Student: The target is a signal transduction histidine kinase internal region domain-containing protein from Pseudoalteromonas.

Target sequence: MFEKNAEAPLNPHFLFNSMNAIRYMIFENQDLASDLLGKLAELIRYQLNDGVTNTSFSDDLTQLEHLLDLEALRLEERFTLTKNLSKLVSPHPLPCSVLLPLVEYVFIKKDIYSVSHNNLVISTKEAGSALVFTLNLTQSPKIKSGDLPLDNLIEQLGMGNICSATQTCDANTYTMELTFNNEY

Starting minibinder: MSDERRRRRRERRLERKKAAKKIEKALRKLLKLFKKGGPDTAEADRFFDELLELFEEYLEAKRRQ

Computed backbone of the complex, before any changes:
């Protein structure tokens, strides 16, 4: 559940672990550390002012990519990230961030830090006037079963009229698909 | 809601916004150091420790709402 909106990236565990990973990287590869710190800084700035309002899908997706790049650094071989992202014709305005809090919720409920390997694929496509974001999370040895209360979470974000969700959970793969109406 | 509750809610929101501004200033300073050739180990540790303290301050202000 979104307890007072545990908005990433202001989750203390994410912040502490990301900063420590970057601090260690300074000695291994200073250029990469600088790049990742820039991503962390952008992500933090995006979230600071009482949550995110009046943003866009493209901006929200960019910030999600920053979060995922930082998680991939932290988890190393326990986390594989694939991005199949289409080039969007327009930014698709959003009244608030939606990708970040939903993906963070998935990560918490599927307990990505406790499994041997997470394979994450994120995809976007435009289908007519609709924009579709898809997340596929495959876990080894086994994914935690069960659907997530996505409709309730989307309503709590105030996005019930803009974004709809479907999900499936089979053998070792959880799929979340978010559809955004273009007439927003 | 009483006037005193409304006033306290506004005060807590202002404290959170002040803490957020401190975080933004600290981030700008750190990014400038990287653009100037990067911090040494001691500079990096100091800035990351300061940033963590500022985030604790921000989260504490948010939790009280």
């Amino acid at each position: 559940m979104f307890e007072k909106n545990a908005e990433a990236p202001l989750n203390p565990h994410f912040l502490f672990n990301s900063m420590n990973a970057i601090r260690y990287m300074i000695f291994e590869n200073q250029d990469l550390a600088s790049d990742l710190l820039g991503k962390l800084a952008e992500l933090i700035r995006y979230q600071l002012n009482d949550g995110v309002t009046n943003t866009s899908f493209s901006d929200d997706l960019t910030q999600l990519e920053h979060l995922l790049d930082l998680e991939a650094l932290r988890l190393e071989e326990r986390f594989t990230l694939t991005k199949n992202l289409s080039k969007l014709v327009s930014p698709h305005p959003l009244p608030c961030s939606v990708l970040l809090p939903l993906v963070e919720y998935v990560f918490i409920k599927k307990d990505i830090y406790s499994v041997s390997h997470n394979n994450l694929v994120i995809s976007t496509k435009e289908a007519g006037s609709a924009l579709v974001f898809t997340l596929n999370l495959t876990q080894s040895p086994k994914i935690k079963s069960g659907d997530l209360p996505l409709d309730n979470l989307i309503e709590q974000l105030g996005m019930g009229n803009i974004c709809s969700a479907t999900q499936t959970c089979d053998a070792n793969t959880y799929t979340m698909e978010l559809t955004f109406n273009n007439e927003y | 809601m009483s006037d005193e509750r409304r006033r306290r809610r506004r005060e807590r929101r202002l404290e959170r916004k002040k803490a957020a501004k401190k975080i933004e200033k600290a981030l700008r300073k750190l990014l400038k150091l990287f653009k100037k050739g990067g911090p040494d180990t001691a500079e990096a540790d100091r800035f990351f420790d300061e940033l963590l303290e500022l985030f604790e301050e921000y989260l504490e202000a948010k939790r009280r709402q």

Tutor: Every structure and binding effect we discuss is computed, not measured.

Student: What happens with A20->S and K62->M in the binder?

Tutor: The variant is predicted to bind worse than the start. Position 20 in the first helix gains a hydroxyl, and position 62 in the second loses its positive charge. Neither design has a reliable placement on the target, so contacts cannot explain the decline. The start remains the working design.

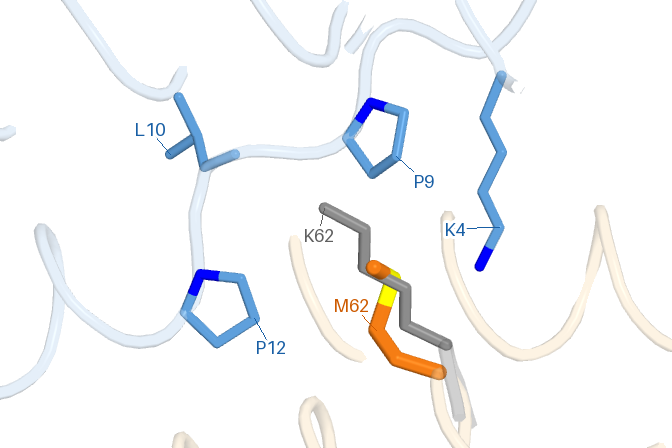
K62->M near target K4, P9, L10 and P12, with the old binder overlaid on the new pose, the old side chain gray, the new one orange and target residues blue. These views use one predicted model apiece and draw its polar contacts as dashes; some don't hold up in repeat predictions, and the text doesn't count them.

Student: And L30->F with L52->W?

Tutor: The modelled interface improves, and the binder now takes up a credible position. F30, in the first helix, rests against target I26 and L37, while W52, in the second, covers target F16, M19 and N20. The larger aromatic side chains plausibly fill these mostly hydrophobic patches better than leucines, though neither can be credited alone. Both swaps enter the working design.

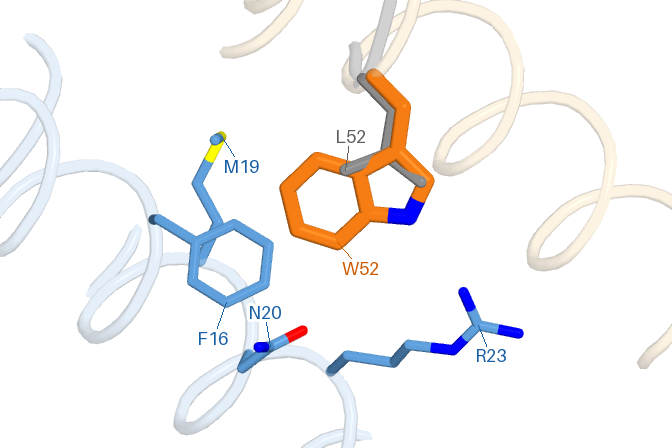
L52->W beside target F16, M19, N20 and R23, with the old binder overlaid on the new pose.

Student: How does L27->R fare together with G38->N?

Tutor: It is predicted to bind far worse. Binder L27, in the first helix, lies against target L40 and A41, and G38, in the loop between the helices, just grazes target Q30. After the swaps, the binder's position is uncertain. A charge on that nonpolar patch could be costly, but so could losing a flexible loop glycine.

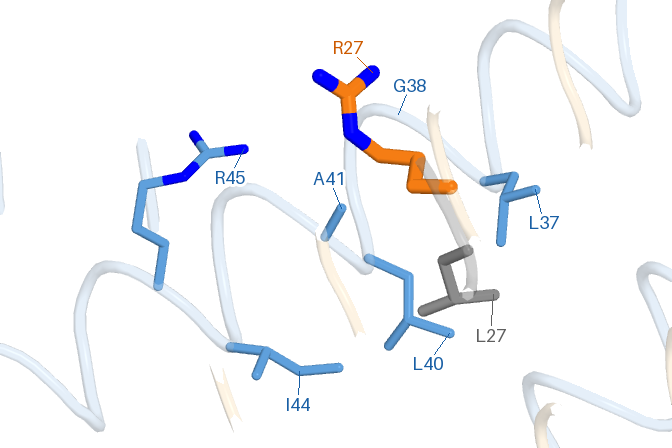
L27->R amid target L37, L40, A41 and I44.

Student: What about F34->L and P39->D?

Tutor: The modelled interface deteriorates sharply. Binder F34, late in the first helix, spans target I26, Q30, S34 and L37, whereas the loop residue P39 only brushes target I26 and Q30. No dependable arrangement survives. Leucine may cover too little of the ring's patch, or the loop may need proline's rigidity; this pair cannot tell us which.

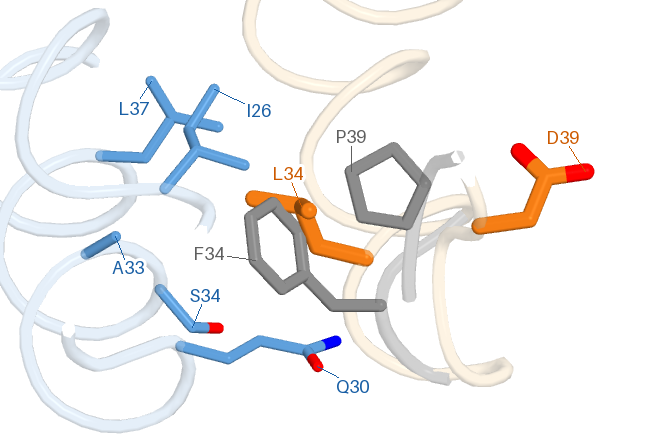
F34->L and P39->D near target I26, Q30, S34 and L37.

Student: Suppose we combine G37->L and Y58->E.

Tutor: That is predicted to be very harmful. Binder G37, in the loop, has only a glancing contact with target Q30. Y58, in the second helix, leans on target L10 and hydrogen-bonds to its backbone. The variant has no trustworthy fit. Glutamate replaces a ring with a charge, and leucine restricts the loop's backbone, so either could be responsible.

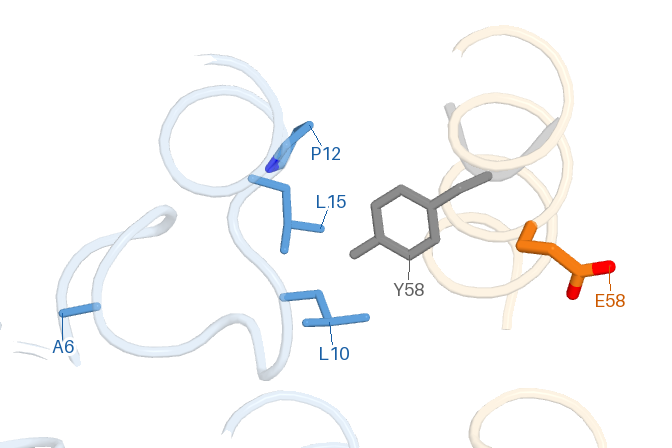
Y58->E near target A6, L10, P12 and L15.

Student: What does F34->A do by itself?

Tutor: Predicted binding is much worse, and the binder has no clear placement. A methyl group cannot reach across target I26, Q30, S34 and L37 as the ring does. With only one swap here, we can infer that the phenylalanine is an important anchor.

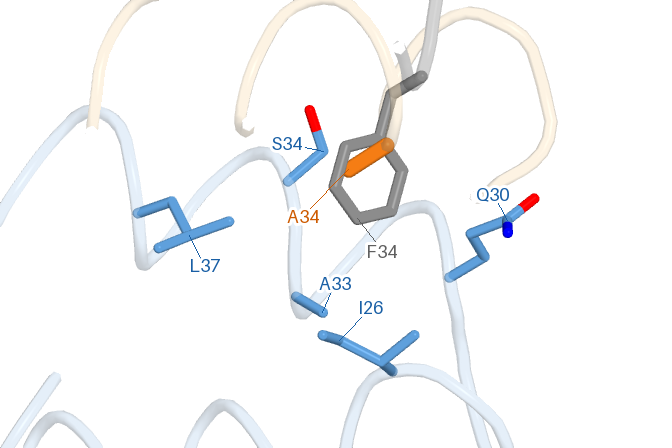
F34->A by target I26, Q30, S34 and L37, with the variant overlaid on the earlier design's pose.

Student: And P39->F alone?

Tutor: The modelled interface deteriorates badly, leaving the docking uncertain. Proline's faint contacts with target I26 and Q30 hardly explain so large a loss. It may instead shape the turn between the helices, a job that a bigger hydrophobic side chain cannot take over.

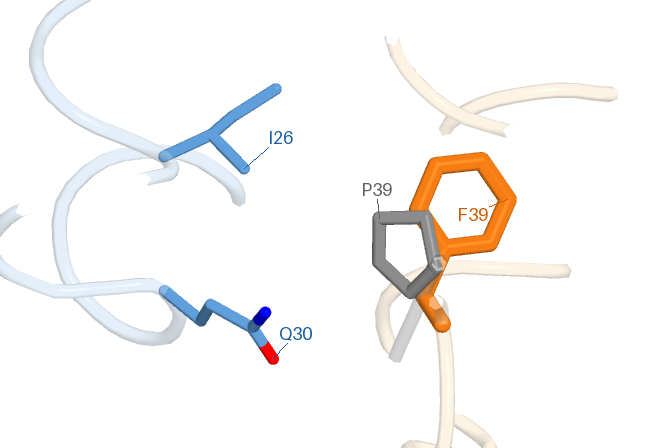
P39->F near target I26 and Q30.

Student: What is the prediction for F30->K?

Tutor: This variant is predicted to bind far worse. The binder's ring sits on target I26 and L37, and with lysine there is no convincing complex. Those two hydrocarbon side chains offer nothing to pair with a charge, which probably explains why phenylalanine suits them better.

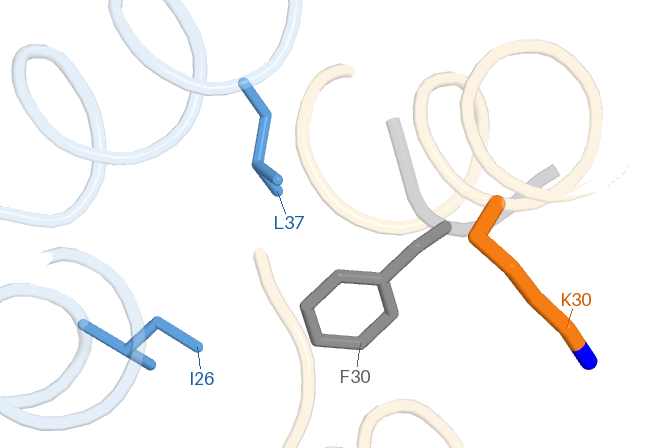
F30->K beside target I26 and L37.

Student: How about F34->V?

Tutor: It is predicted to bind worse, though the binder still has a definite position. V34 touches target Q30 and S34 and makes a backbone hydrogen bond to Q30, but loses the ring's contacts with target I26 and L37. Elsewhere, binder E24 gains a salt bridge to target R45. The new polar interactions apparently cannot repay the lost hydrophobic packing, so F34 stays.

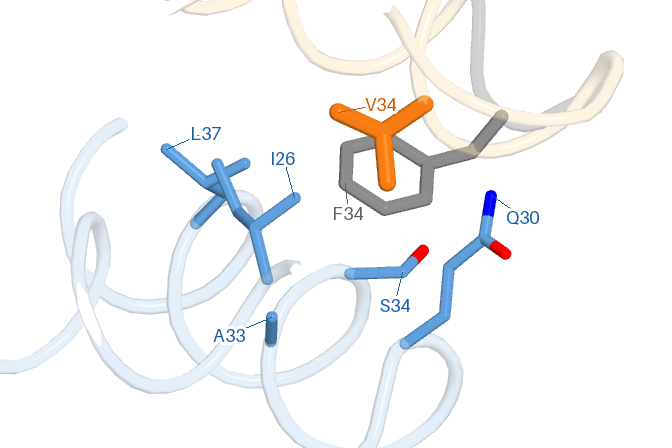
F34->V among target I26, Q30, S34 and L37.

Student: What follows from F48->Q?

Tutor: The modelled interface deteriorates. Binder F48, in the second helix, presses against target R23 and I26, while the glutamine variant cannot be placed reliably. A flat ring can lie along both arginine and isoleucine, and a flexible polar amide is probably a poor substitute.

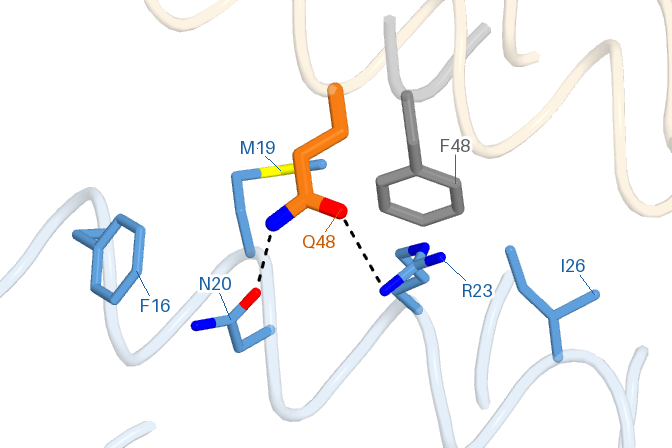
F48->Q near target M19, R23 and I26.

Student: And I23->L paired with F48->I?

Tutor: The pair is predicted to be severely harmful. Binder I23, in the first helix, makes only marginal contact with target I44, while F48 has its seat on target R23 and I26. With both changed, the arrangement becomes doubtful. Each swap keeps a hydrophobic side chain, so shape may matter, but their effects cannot be separated here.

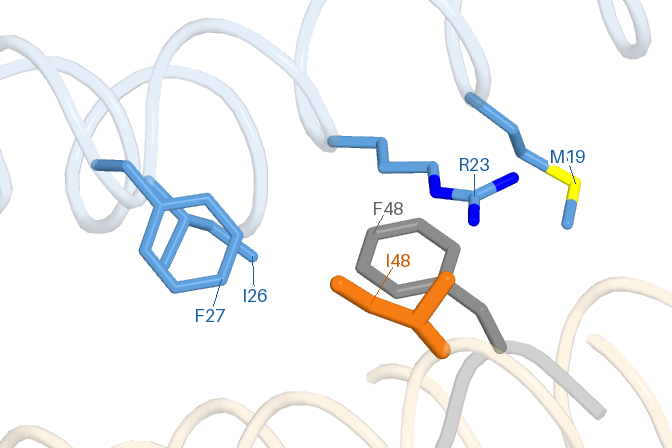
F48->I near target M19, R23, I26 and F27.

Student: What does F55->Q give?

Tutor: A variant predicted to bind much worse. Binder F55, in the second helix, nestles among target P12, L15, F16 and M19, and without it no secure fit emerges. That patch is entirely nonpolar, so glutamine would likely give up packing and bury an amide with no good partner.

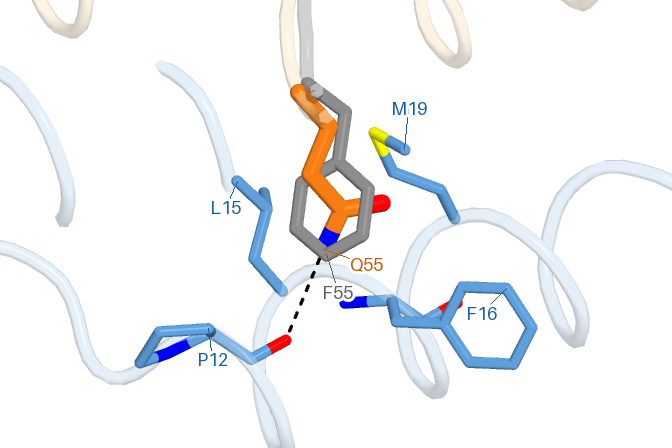
F55->Q among target P12, L15, F16 and M19.

Student: What if W52->F accompanies F55->Q?

Tutor: Again the modelled interface deteriorates greatly against the working design, and the placement is unreliable. Binder W52 and F55 normally share target F16 and M19, with W52 also reaching target N20. Since F55->Q is already so damaging in the predictions, this says little about phenylalanine at 52, except that it offers no rescue.

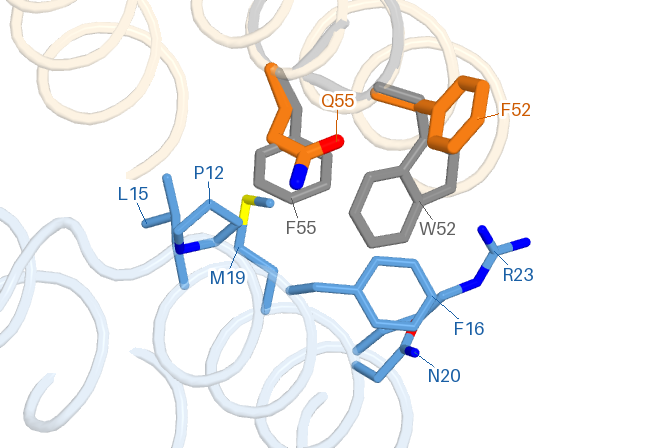
W52->F and F55->Q by target P12, L15, F16, M19 and N20, with the variant overlaid on the earlier design's pose.

Student: How does F48->Y turn out?

Tutor: It is predicted to be harmful. Tyrosine keeps the ring that meets target R23 and I26, yet the binder no longer has a well-defined position. The added hydroxyl may lack room or a hydrogen-bonding partner, although no contact confirms that.

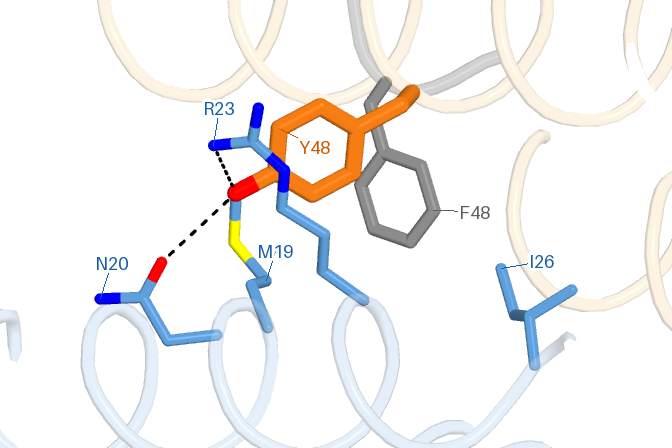
F48->Y near target M19, N20, R23 and I26.

Student: And F48->I on its own?

Tutor: Predicted binding becomes far worse, with no dependable fit against target R23 and I26. This swap is therefore enough for a large loss without I23->L. Glutamine, tyrosine and isoleucine all fall short, suggesting that the site wants a flat, wholly nonpolar ring. Hydrophobicity alone does not seem sufficient.

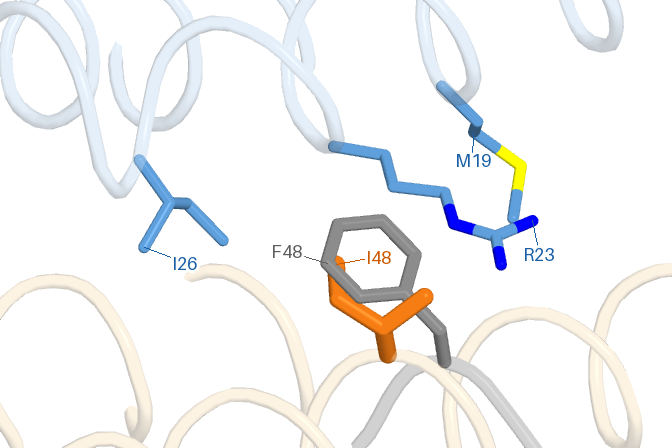
F48->I beside target M19, R23 and I26.

Student: What about Y58->F?

Tutor: The swap is predicted to be harmless, with essentially no change. The binder gives up its contact and hydrogen bond with target L10, and the new ring settles against target P12 and L15. The hydroxyl thus looks dispensable, perhaps because the new packing compensates. With nothing gained, the working design keeps Y58.

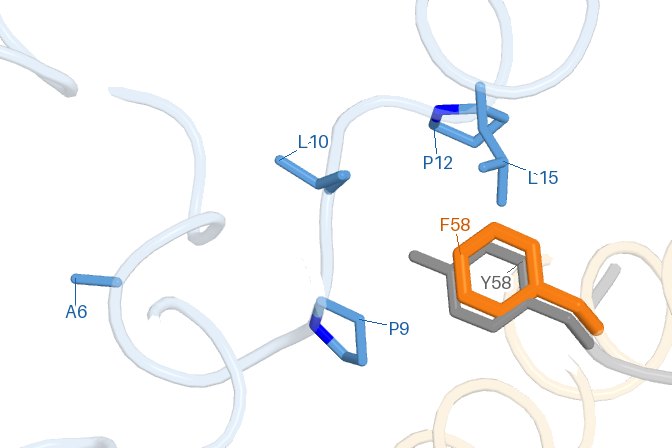
Y58->F near target L10, P12 and L15.

Student: What happens with K62->W?

Tutor: The modelled interface improves greatly. Near the end of the binder's second helix, lysine touches only target P12, whereas tryptophan keeps that contact and extends to target A8. Its broad, rigid ring probably covers these small nonpolar residues better. Methionine here showed no benefit, but it came with A20->S in a design lacking F30 and W52, so the comparison is loose. W62 joins the working design.

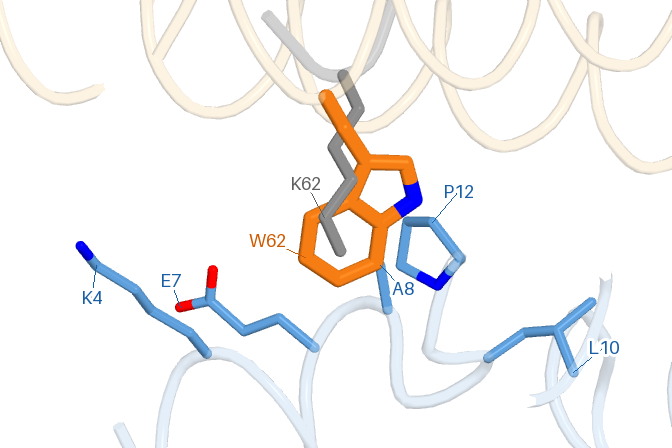
K62->W near target E7, A8, L10 and P12.

Student: And E24->D?

Tutor: It is predicted to bind far worse. Binder E24, in the first helix, lies along target A41 and I44, while the shorter aspartate only skims target A41 and R45. Binder K17 also loses target L48, binder L27 loses target L40, and binder R28 loses target A41, although binder F48 picks up target I22. The charge is unchanged, so glutamate's extra methylene seems to help seat this stretch of helix.

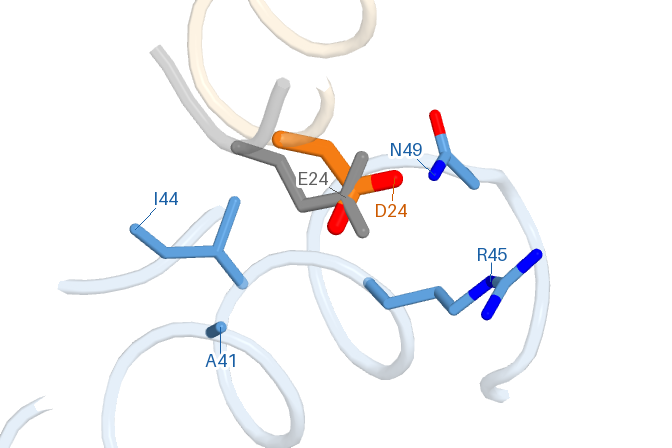
E24->D near target A41, I44 and R45.

Student: Which design is best overall?

Tutor: The one carrying L30->F, L52->W and K62->W. It is predicted to bind far better than the start, and its interface is modelled with confidence.

Final sequence: MSDERRRRRRERRLERKKAAKKIEKALRKFLKLFKKGGPDTAEADRFFDELWELFEEYLEAWRRQ

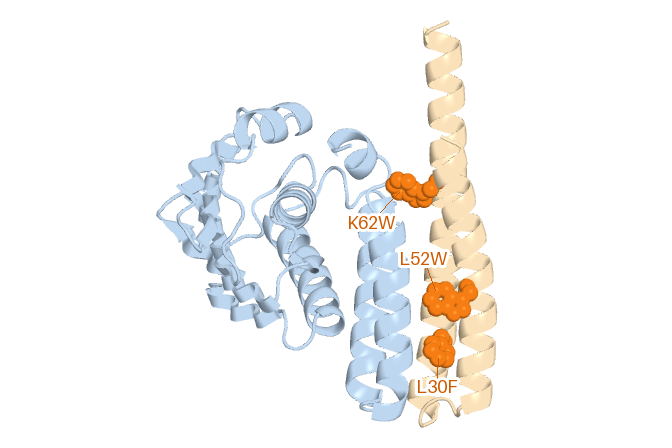
The final complex, with the target pale blue, the binder pale orange and side chains that differ from the start as orange spheres.

Student: So what does this target want from a binder?

Tutor: The predictions favor broad hydrophobic coverage by both helices, largely through aromatic rings. On the binder's first helix, F30 and F34 cover target I26 and L37, L27 meets target L37, L40 and A41, and E24 has the length to reach target I44.

On the second helix, they favor phenylalanine at 48 against target M19, R23 and I26, and at 55 against target P12, L15, F16 and M19. Tryptophan suits position 62, over target A8 and P12. W52, on target F16, M19 and N20, belongs to the favored set, though it is never tested alone. Position 58 accepts tyrosine or phenylalanine.

They argue against charged or polar replacements for the rings at 30, 48 and 55, against shrinking F34 or E24, and against isoleucine at 48. They also favor keeping the loop as it is, most clearly P39, even though it makes so little contact with the target.